# Mutations at a nanobody interface with a Mycolicibacterium DUF732 protein

A lone histidine marked one edge of the binding site on the target, a DUF732 domain-containing protein from Mycolicibacterium. It lay on an aspartate-rich helix, which a short loop joined to a second helix bearing small side chains and a lysine. The binder was a 119-residue nanobody, numbered sequentially along its chain rather than by an antibody scheme. All structures and changes in binding came from computation, not from measurement.

Target sequence: MFDRRRVVSKIGVTLGAIALGTAASLAQAAPAAADNEQFLHGLEERYAFMTPQQLLAAGHKACAVVNTGVPAADASDVIDHQWGLSPSVAMDIVTSAITNLDC

Starting nanobody: EVQLVESGGGVVQPGGSLRLSCAASGSIDSILLMAWYRQAPGKQRELVALITSKGRIHSADSVKGRFTISRVNAKDTVYLQMNSLRPEDTALYYCYMYALVDGDSEDYWGQGTLVTVSS

Here is the predicted structure of the unmutated complex.
Amino acid sequence: MFDRRRVVSKIGVTLGAIALGTAASLAQAAPAAADNEQFLHGLEERYAFMTPQQLLAAGHKACAVVNTGVPAADASDVIDHQWGLSPSVAMDIVTSAITNLDC
Amino acid sequence: EVQLVESGGGVVQPGGSLRLSCAASGSIDSILLMAWYRQAPGKQRELVALITSKGRIHSADSVKGRFTISRVNAKDTVYLQMNSLRPEDTALYYCYMYALVDGDSEDYWGQGTLVTVSS
């Protein structure tokens, strides 16, 4: 009775399924969206010249660099150079990425 | 495809010197950061020294004053001059570059070059 894959497929889970699977699906999506929203909080207002997609891309690249053990200040030089930003904007992105994205 | 080729490792007595070099091959748009990491047996990999594309240099406290990182701008090459070597510097040393290739940035690692400081 616990073959979730088969049960979900066969019963069509659309209504009668105690939406537990549906809630779990939404919960799985929500953690990633919540991380992105927290990362963007304040940044997209202060740095409206960047789209949210551009900010997220820069944040994920900042994480890639920091996760190798590079200090935040040195990672901000990378982001500054790659994105053509001022040092303060680059550091804000790096700091928010460290705090809110899984790095 | 981008490859990092390290050289200069070897066996040296305490107090001696070695110079590690690393050259990138392949098509690279720009190198944003170059670094050396090391890993001793049973320990985690640690940053030894880095140099950014803006010229900022950072070295670990354990090697400050003894190791000097440098780059050659006309070549995609980074060096680590290692002076006053100690037994605790024995490790596998890895070249690292964070680089823009074909519009996307990625990290690249060398295979490692062994440095043994035997007393």

In the starting model, the nanobody's CDR2 loop faced target Asp74, Asp77, Asp80 and His81. CDR1 covered target Val70 and Val78, while CDR3 and the framework met the helix carrying target Lys61, Val65 and Thr68.

## The valine patch and the neighbouring aspartates

The first mutant combined leucine 33 to glutamate in CDR1 with tyrosine 98 to glutamate in CDR3, and its predicted affinity came out far behind the starting design. Binder Leu33 had rested on target Val70 and Val78, and binder Tyr98 on Val65 and Val78. The mutant could not be placed reliably. Burying carboxylates against valines, beside an acidic helix, was probably costly, although neither mutation was tested alone.

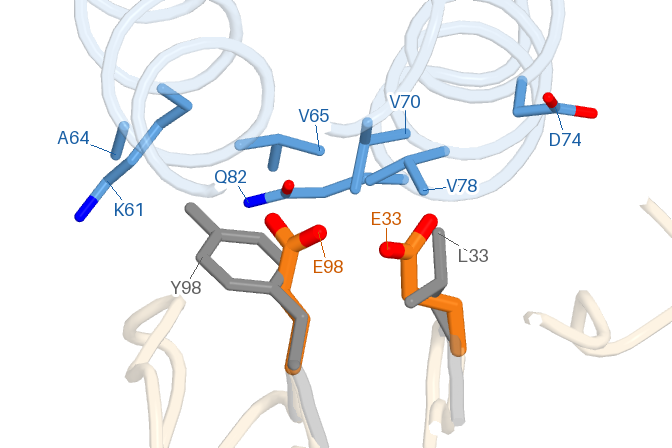
Leucine 33 and tyrosine 98 to glutamate, overlaid on the earlier pose near target Val65, Val70 and Val78, with old side chains gray, new ones orange and target residues blue. The close-ups each come from a single predicted structure, whose polar contacts are dashed; the description keeps to bonds found in a majority of the models.

Threonine 52 to asparagine, in CDR2, was computed to be about equivalent to the starting design. The threonine had lain against target Asp74 and Asp77, hydrogen bonding to the latter. The asparagine instead bonded to the backbone of target Ile98 and Cys103 in a different pose, so the tie said little about its fit at the original site. It was not kept.

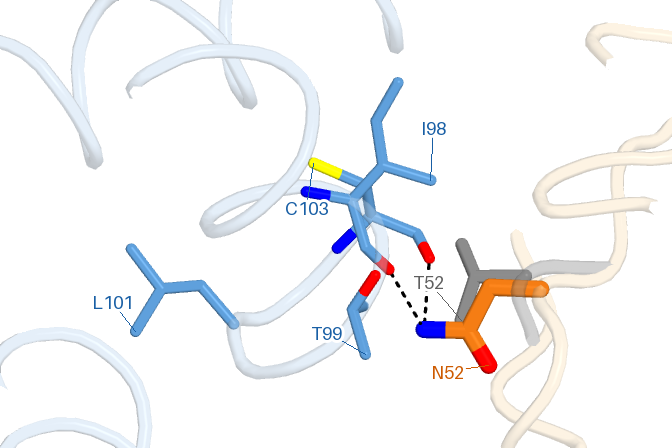
Threonine 52 to asparagine near target Ile98 and Cys103, with the old binder overlaid on the new pose.

For leucine 33 to proline, predicted binding was much lower. The leucine's contacts with target Val70 and Val78 gave way to a model with no dependable arrangement. Proline is nonpolar, but it is shorter and constrains the backbone, which suggested that this position needed reach and a suitable loop shape as well as hydrophobicity.

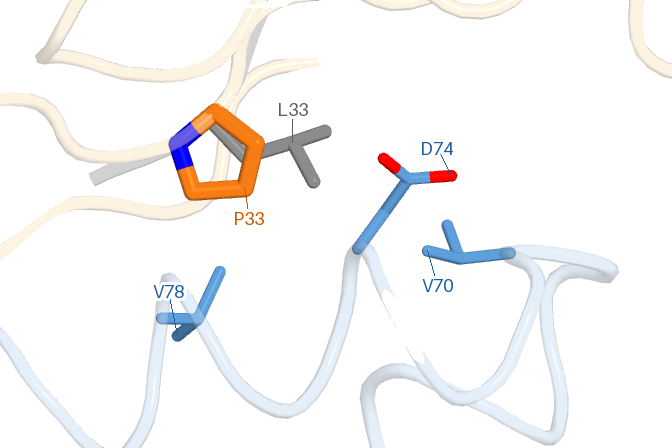
Leucine 33 to proline, overlaid on the earlier pose near target Val70 and Val78.

## Target Thr68 and the CDR2 face

With tyrosine 96 to methionine, at the base of CDR3, modelled engagement of the target intensified. The tyrosine had pressed against target Thr68, whereas the methionine only grazed it. Binder Ser105 gained a hydrogen bond to target Lys61, but binder Asp104 lost its salt bridge to that lysine and binder Tyr98 lost contact with target Val78. These exchanges did not clearly explain the gain, though a flexible side chain may have fitted more easily than a ring. This mutant became the best design so far.

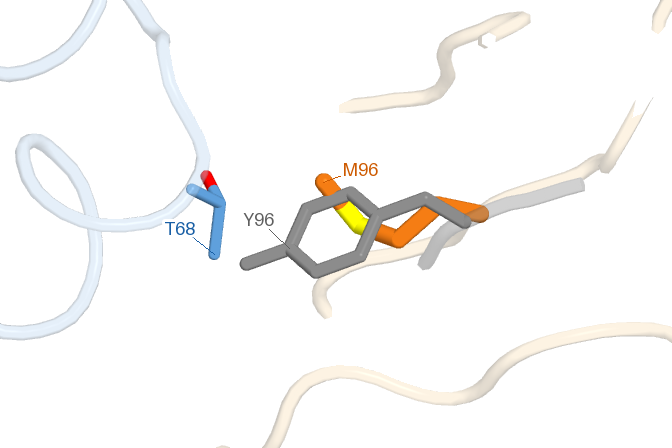
Tyrosine 96 to methionine beside target Thr68.

Following lysine 54 to arginine in CDR2, the target was expected to be bound less well than by the best design so far. The lysine had lain along target Asp77 and formed a salt bridge with Asp80. The arginine paired with target Asp35 and contacted Thr99 and Asn100 in another pose. Preserving the charge had not preserved the binding mode in this model, and the lysine stayed.

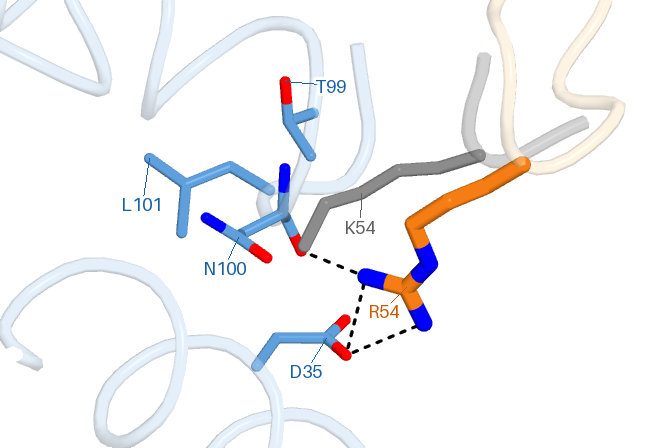
Lysine 54 to arginine near target Asp35, Thr99 and Asn100, with the old binder overlaid on the new pose.

The predicted affinity of a mutant pairing arginine 56 to tryptophan in CDR2 with glycine 103 to aspartate in CDR3 fell far behind. Binder Arg56 had formed salt bridges with target Asp74 and Asp77, while binder Gly103 had made no consistent contact. No credible pose emerged. Removing a positive charge and adding a negative one plausibly suited this acidic site poorly, but the two effects could not be separated.

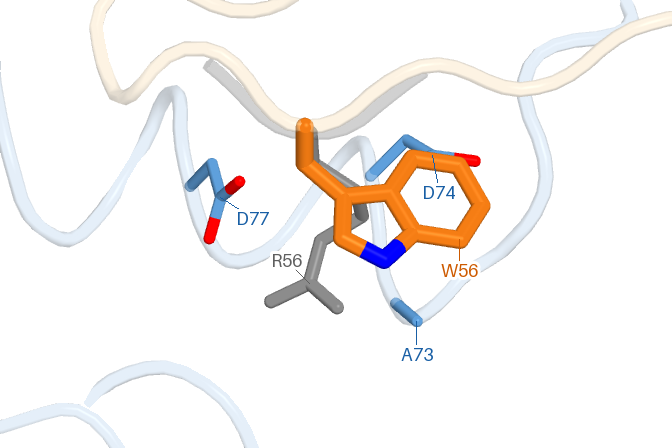
Arginine 56 to tryptophan, overlaid on the earlier pose near target Asp74 and Asp77.

Histidine 58 to glutamate in CDR2, together with aspartate 107 to histidine in CDR3, was computed to be roughly level with the best design so far. Position 58 left target Pro71 and brought a like charge close to Asp74. Position 107, previously just brushing target Thr68, now lay against it and Ala64. The binder's Tyr98 regained target Val78 and its Asp104 regained Lys61, while its Ser105 lost the newly acquired bond. Added packing may have offset repulsion, and neither mutation was kept.

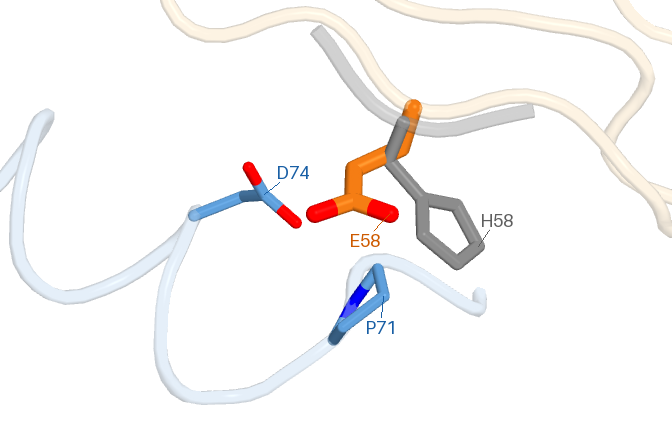
Histidine 58 to glutamate beside target Pro71 and Asp74.

For histidine 58 to arginine, predicted binding was far lower. The histidine had sat against target Pro71, and its replacement left the complex without a well-defined pose. A positive charge near target Asp74 might have seemed favorable, but the long arginine may have fitted poorly at this loop.

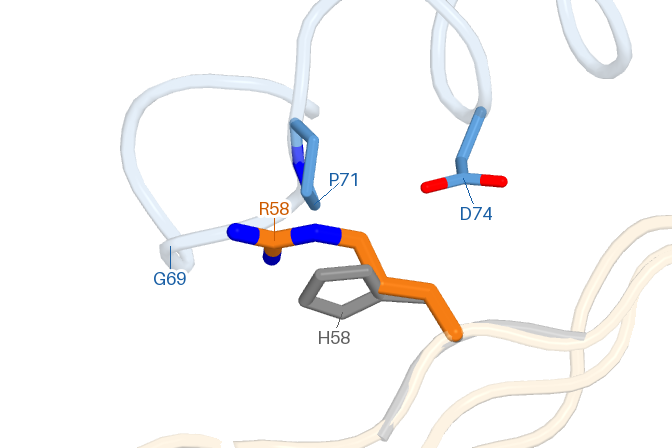
Histidine 58 to arginine, overlaid on the earlier pose near target Pro71 and Asp74.

With lysine 54 to methionine, modelled engagement waned sharply. The lysine's contacts with target Asp77 and Asp80 were lost to a model that could not be positioned with confidence. Methionine has a similar length but cannot form a salt bridge, so the positive charge was probably important here.

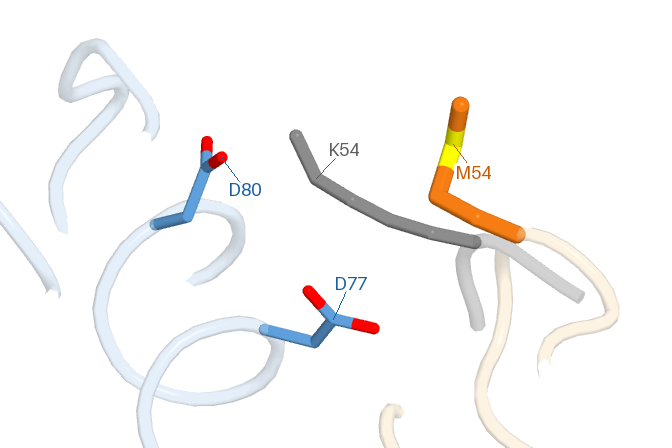
Lysine 54 to methionine, overlaid on the earlier pose near target Asp77 and Asp80.

## The Val65 helix and the Pro71 loop

Following tyrosine 98 to phenylalanine, the target was expected to be bound better than by the best design so far. The tyrosine had rested on target Val65, and the phenylalanine covered Ala64 as well. Binder Asp104 recovered its salt bridge with target Lys61 and binder Asp107 settled against Thr68, although binder Ser105 gave up a hydrogen bond to Lys61. Removing the hydroxyl probably let the ring sit more comfortably on a nonpolar surface. The mutation was carried forward with Met96.

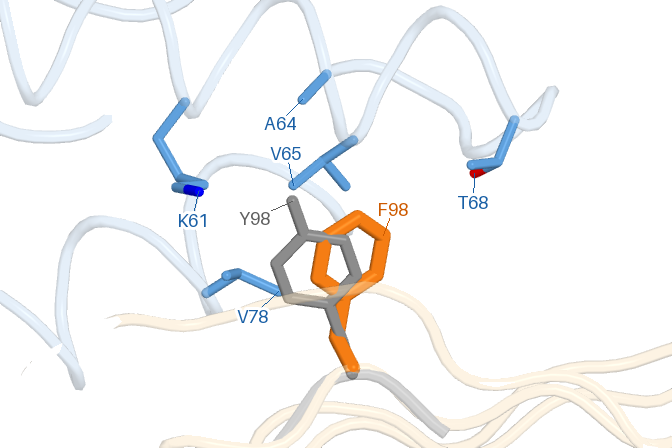
Tyrosine 98 to phenylalanine among target Ala64, Val65 and Val78.

Histidine 58 to arginine was tried again on this new background, and its predicted affinity came out far behind. In place of the histidine's contact with target Pro71, the arginine hydrogen bonded to target Asn67 and the backbone of Cys103 in a different pose. Arginine had thus failed to support the original arrangement on either background.

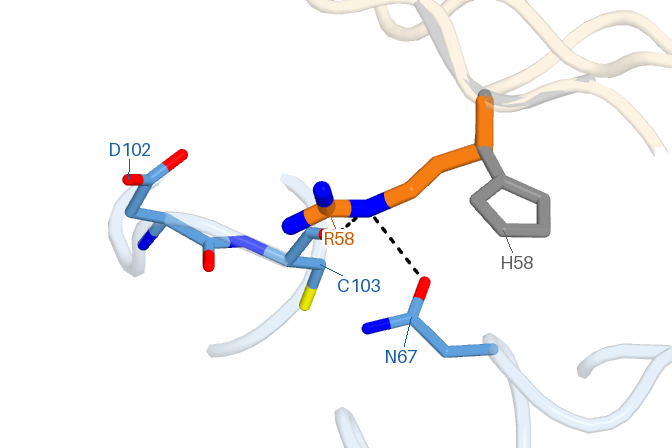
Histidine 58 to arginine near target Asn67 and Cys103, with the old binder overlaid on the new pose.

## The rim at target His81 and Gln82

Serine 30 to aspartate in CDR1, combined with serine 53 to glycine in CDR2, was computed to bind better than the best design so far. The hydrogen bond to target His81 changed hands: binder Ser53 had supplied it, but Gly53 scarcely reached the ring, and Asp30 now bonded where Ser30 had hardly touched. Binder Lys54 shifted its packing from target Asp80 to His81, and binder Leu32 gained contact with Gln82. Binder Arg56 traded its salt bridge with target Asp77 for packing, and binder Thr52 left Asp74. A carboxylate is a good partner for histidine, and glycine may have made room, but neither could be credited alone. Both were carried forward.

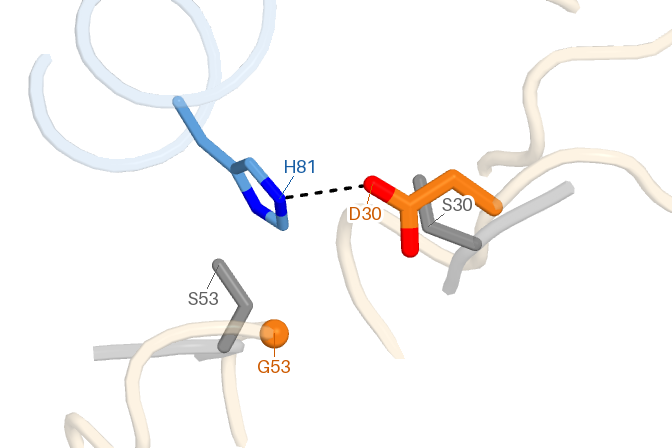
Serine 30 to aspartate and serine 53 to glycine around target His81.

For lysine 54 to arginine together with leucine 100 to arginine in CDR3, predicted binding was lower. Binder Arg54 kept the salt bridge to target Asp80 and the contact with His81, moving its packing from Asp77 to Asp80. Binder Leu100 had skimmed target Gln82, whereas Arg100 found no lasting partner. These small differences did not identify the cause.

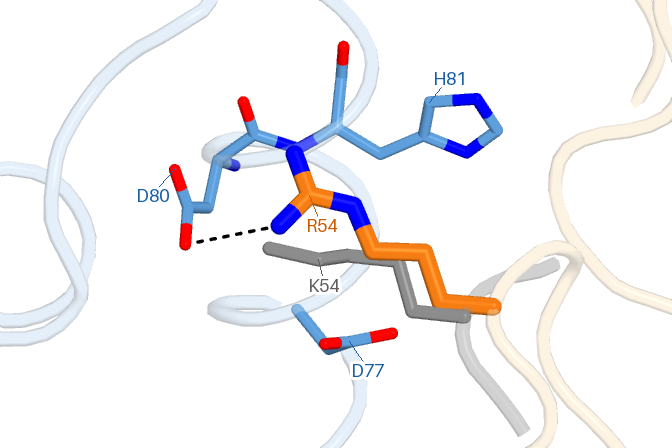
Lysine 54 to arginine beside target Asp77, Asp80 and His81.

With leucine 100 to arginine alone, modelled engagement also waned. Both side chains made only glancing contact with target Gln82, so the interface offered no explanation. This mutation could nevertheless have accounted for the loss in the preceding double mutant.

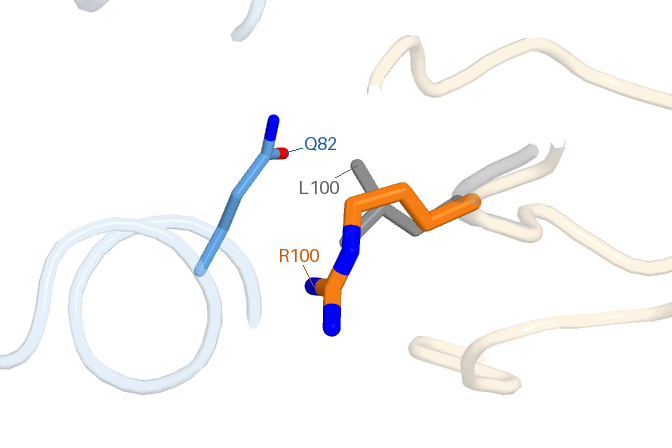
Leucine 100 to arginine near target Gln82.

Following aspartate 30 back to serine, along with serine 105 to threonine in CDR3, the target was expected to be bound far less well. Binder Ser30 lost the hydrogen bond to target His81, which Gly53 could not replace. Binder Thr105 kept the serine's bonds to target Lys61 and Gln82 and added packing on Lys61, but binder Asp107 and Trp109 both left target Thr68. The missing histidine bond, a displacement of CDR3 by the added methyl group, or both may have been responsible.

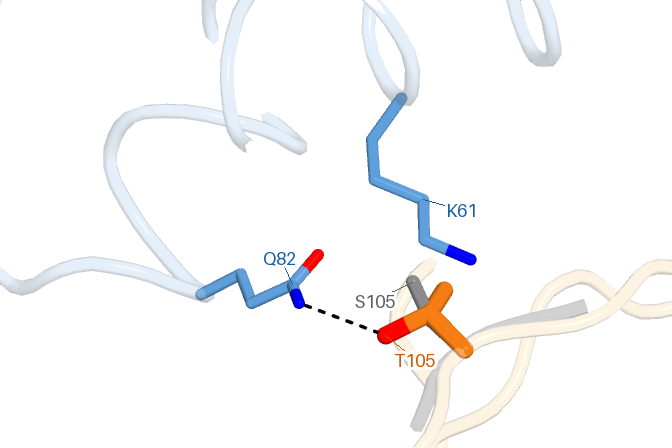
Serine 105 to threonine between target Lys61 and Gln82.

## The central contacts and their margins

The predicted affinity of a mutant carrying arginine 56 to serine and phenylalanine 98 to tryptophan came out far behind the best design so far. Binder Arg56 had paired with target Asp74 and lain against Ala73 and Asp77, while binder Phe98 had covered Ala64, Val65 and Val78. No reliable complex was obtained. Serine could not replace the salt bridge and tryptophan may have crowded the nonpolar patch, but their shares of the loss were unresolved.

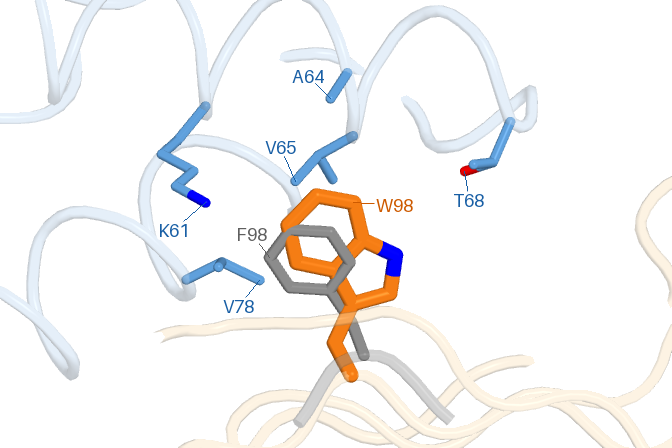
Phenylalanine 98 to tryptophan, overlaid on the earlier pose near target Ala64, Val65 and Val78.

Lysine 54 to arginine, tested alone on the current background, was computed to be about equivalent. The arginine retained the lysine's contacts with target Asp77 and His81 and its salt bridge with Asp80, and also lay against Asp80. This pointed to position 100 as the likelier liability in the double arginine mutant. Arginine at 54 appeared tolerable here, unlike on the earlier background, but offered no advantage and was not kept.

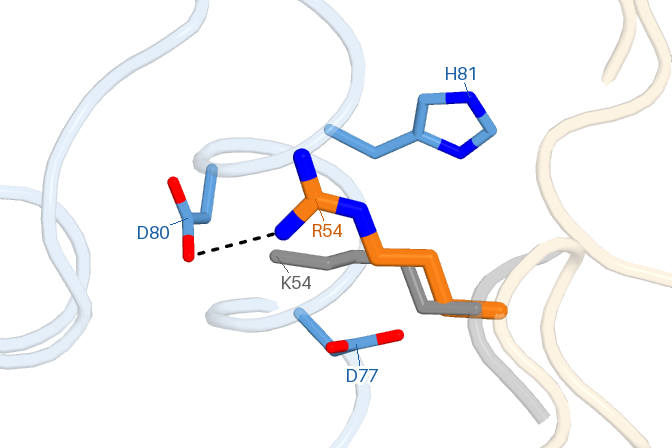
Lysine 54 to arginine with target Asp77, Asp80 and His81.

For leucine 100 to tyrosine, predicted binding was lower, and the leucine stayed. Like leucine, the tyrosine only brushed target Gln82, so contacts again left the loss unexplained. Since both replacements were larger and more polar, leucine may have helped to shape CDR3 itself.

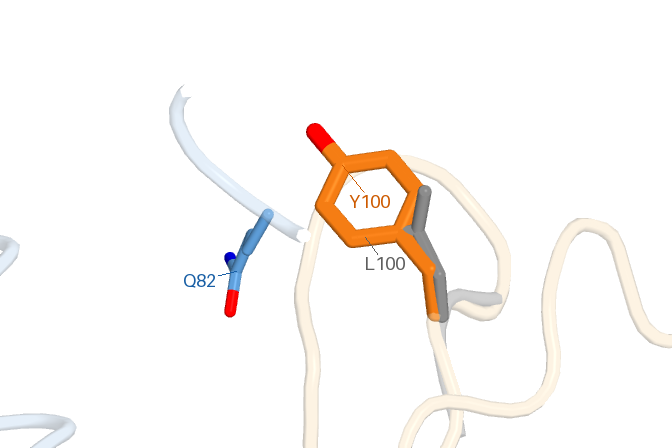
Leucine 100 to tyrosine near target Gln82, with the old binder overlaid on the new pose.

## The interface as a whole

The best design overall carried serine 30 to aspartate, serine 53 to glycine, tyrosine 96 to methionine and tyrosine 98 to phenylalanine. It was predicted to bind far better than the starting nanobody, with a confidently modelled interface.

Final nanobody: EVQLVESGGGVVQPGGSLRLSCAASGSIDDILLMAWYRQAPGKQRELVALITGKGRIHSADSVKGRFTISRVNAKDTVYLQMNSLRPEDTALYYCMMFALVDGDSEDYWGQGTLVTVSS

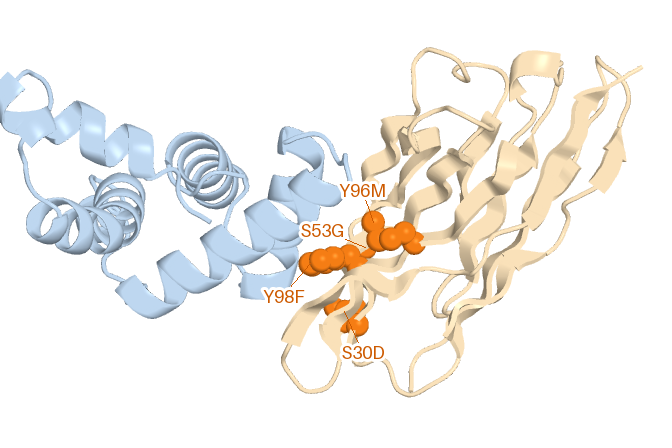
The final complex, with the target pale blue, the binder pale orange and side chains that differ from the start shown as orange spheres.

The predictions favored a nonpolar centre, with binder Leu33 and Phe98 covering target Val65, Val70 and Val78. Around target Thr68, they preferred methionine to tyrosine at binder position 96, alongside framework Tyr37 and Trp109, which were never varied. Along the acidic helix, they favored positive side chains at binder positions 54 and 56, facing target Asp80 and Asp74, with lysine the more dependable choice at 54. At the edges, the preferred design paired binder Asp30, accompanied by Gly53, with target His81, and binder Asp104 and Ser105 with target Lys61.

The predictions argued against proline at binder position 33, arginine at 58, and arginine or tyrosine at 100. They also disfavored removing the charge at 54 and, on the evidence of double mutants only, replacing Arg56 or putting glutamates or tryptophan on the valine patch. Overall, they favored snug hydrophobic packing bordered by charges placed directly opposite their partners.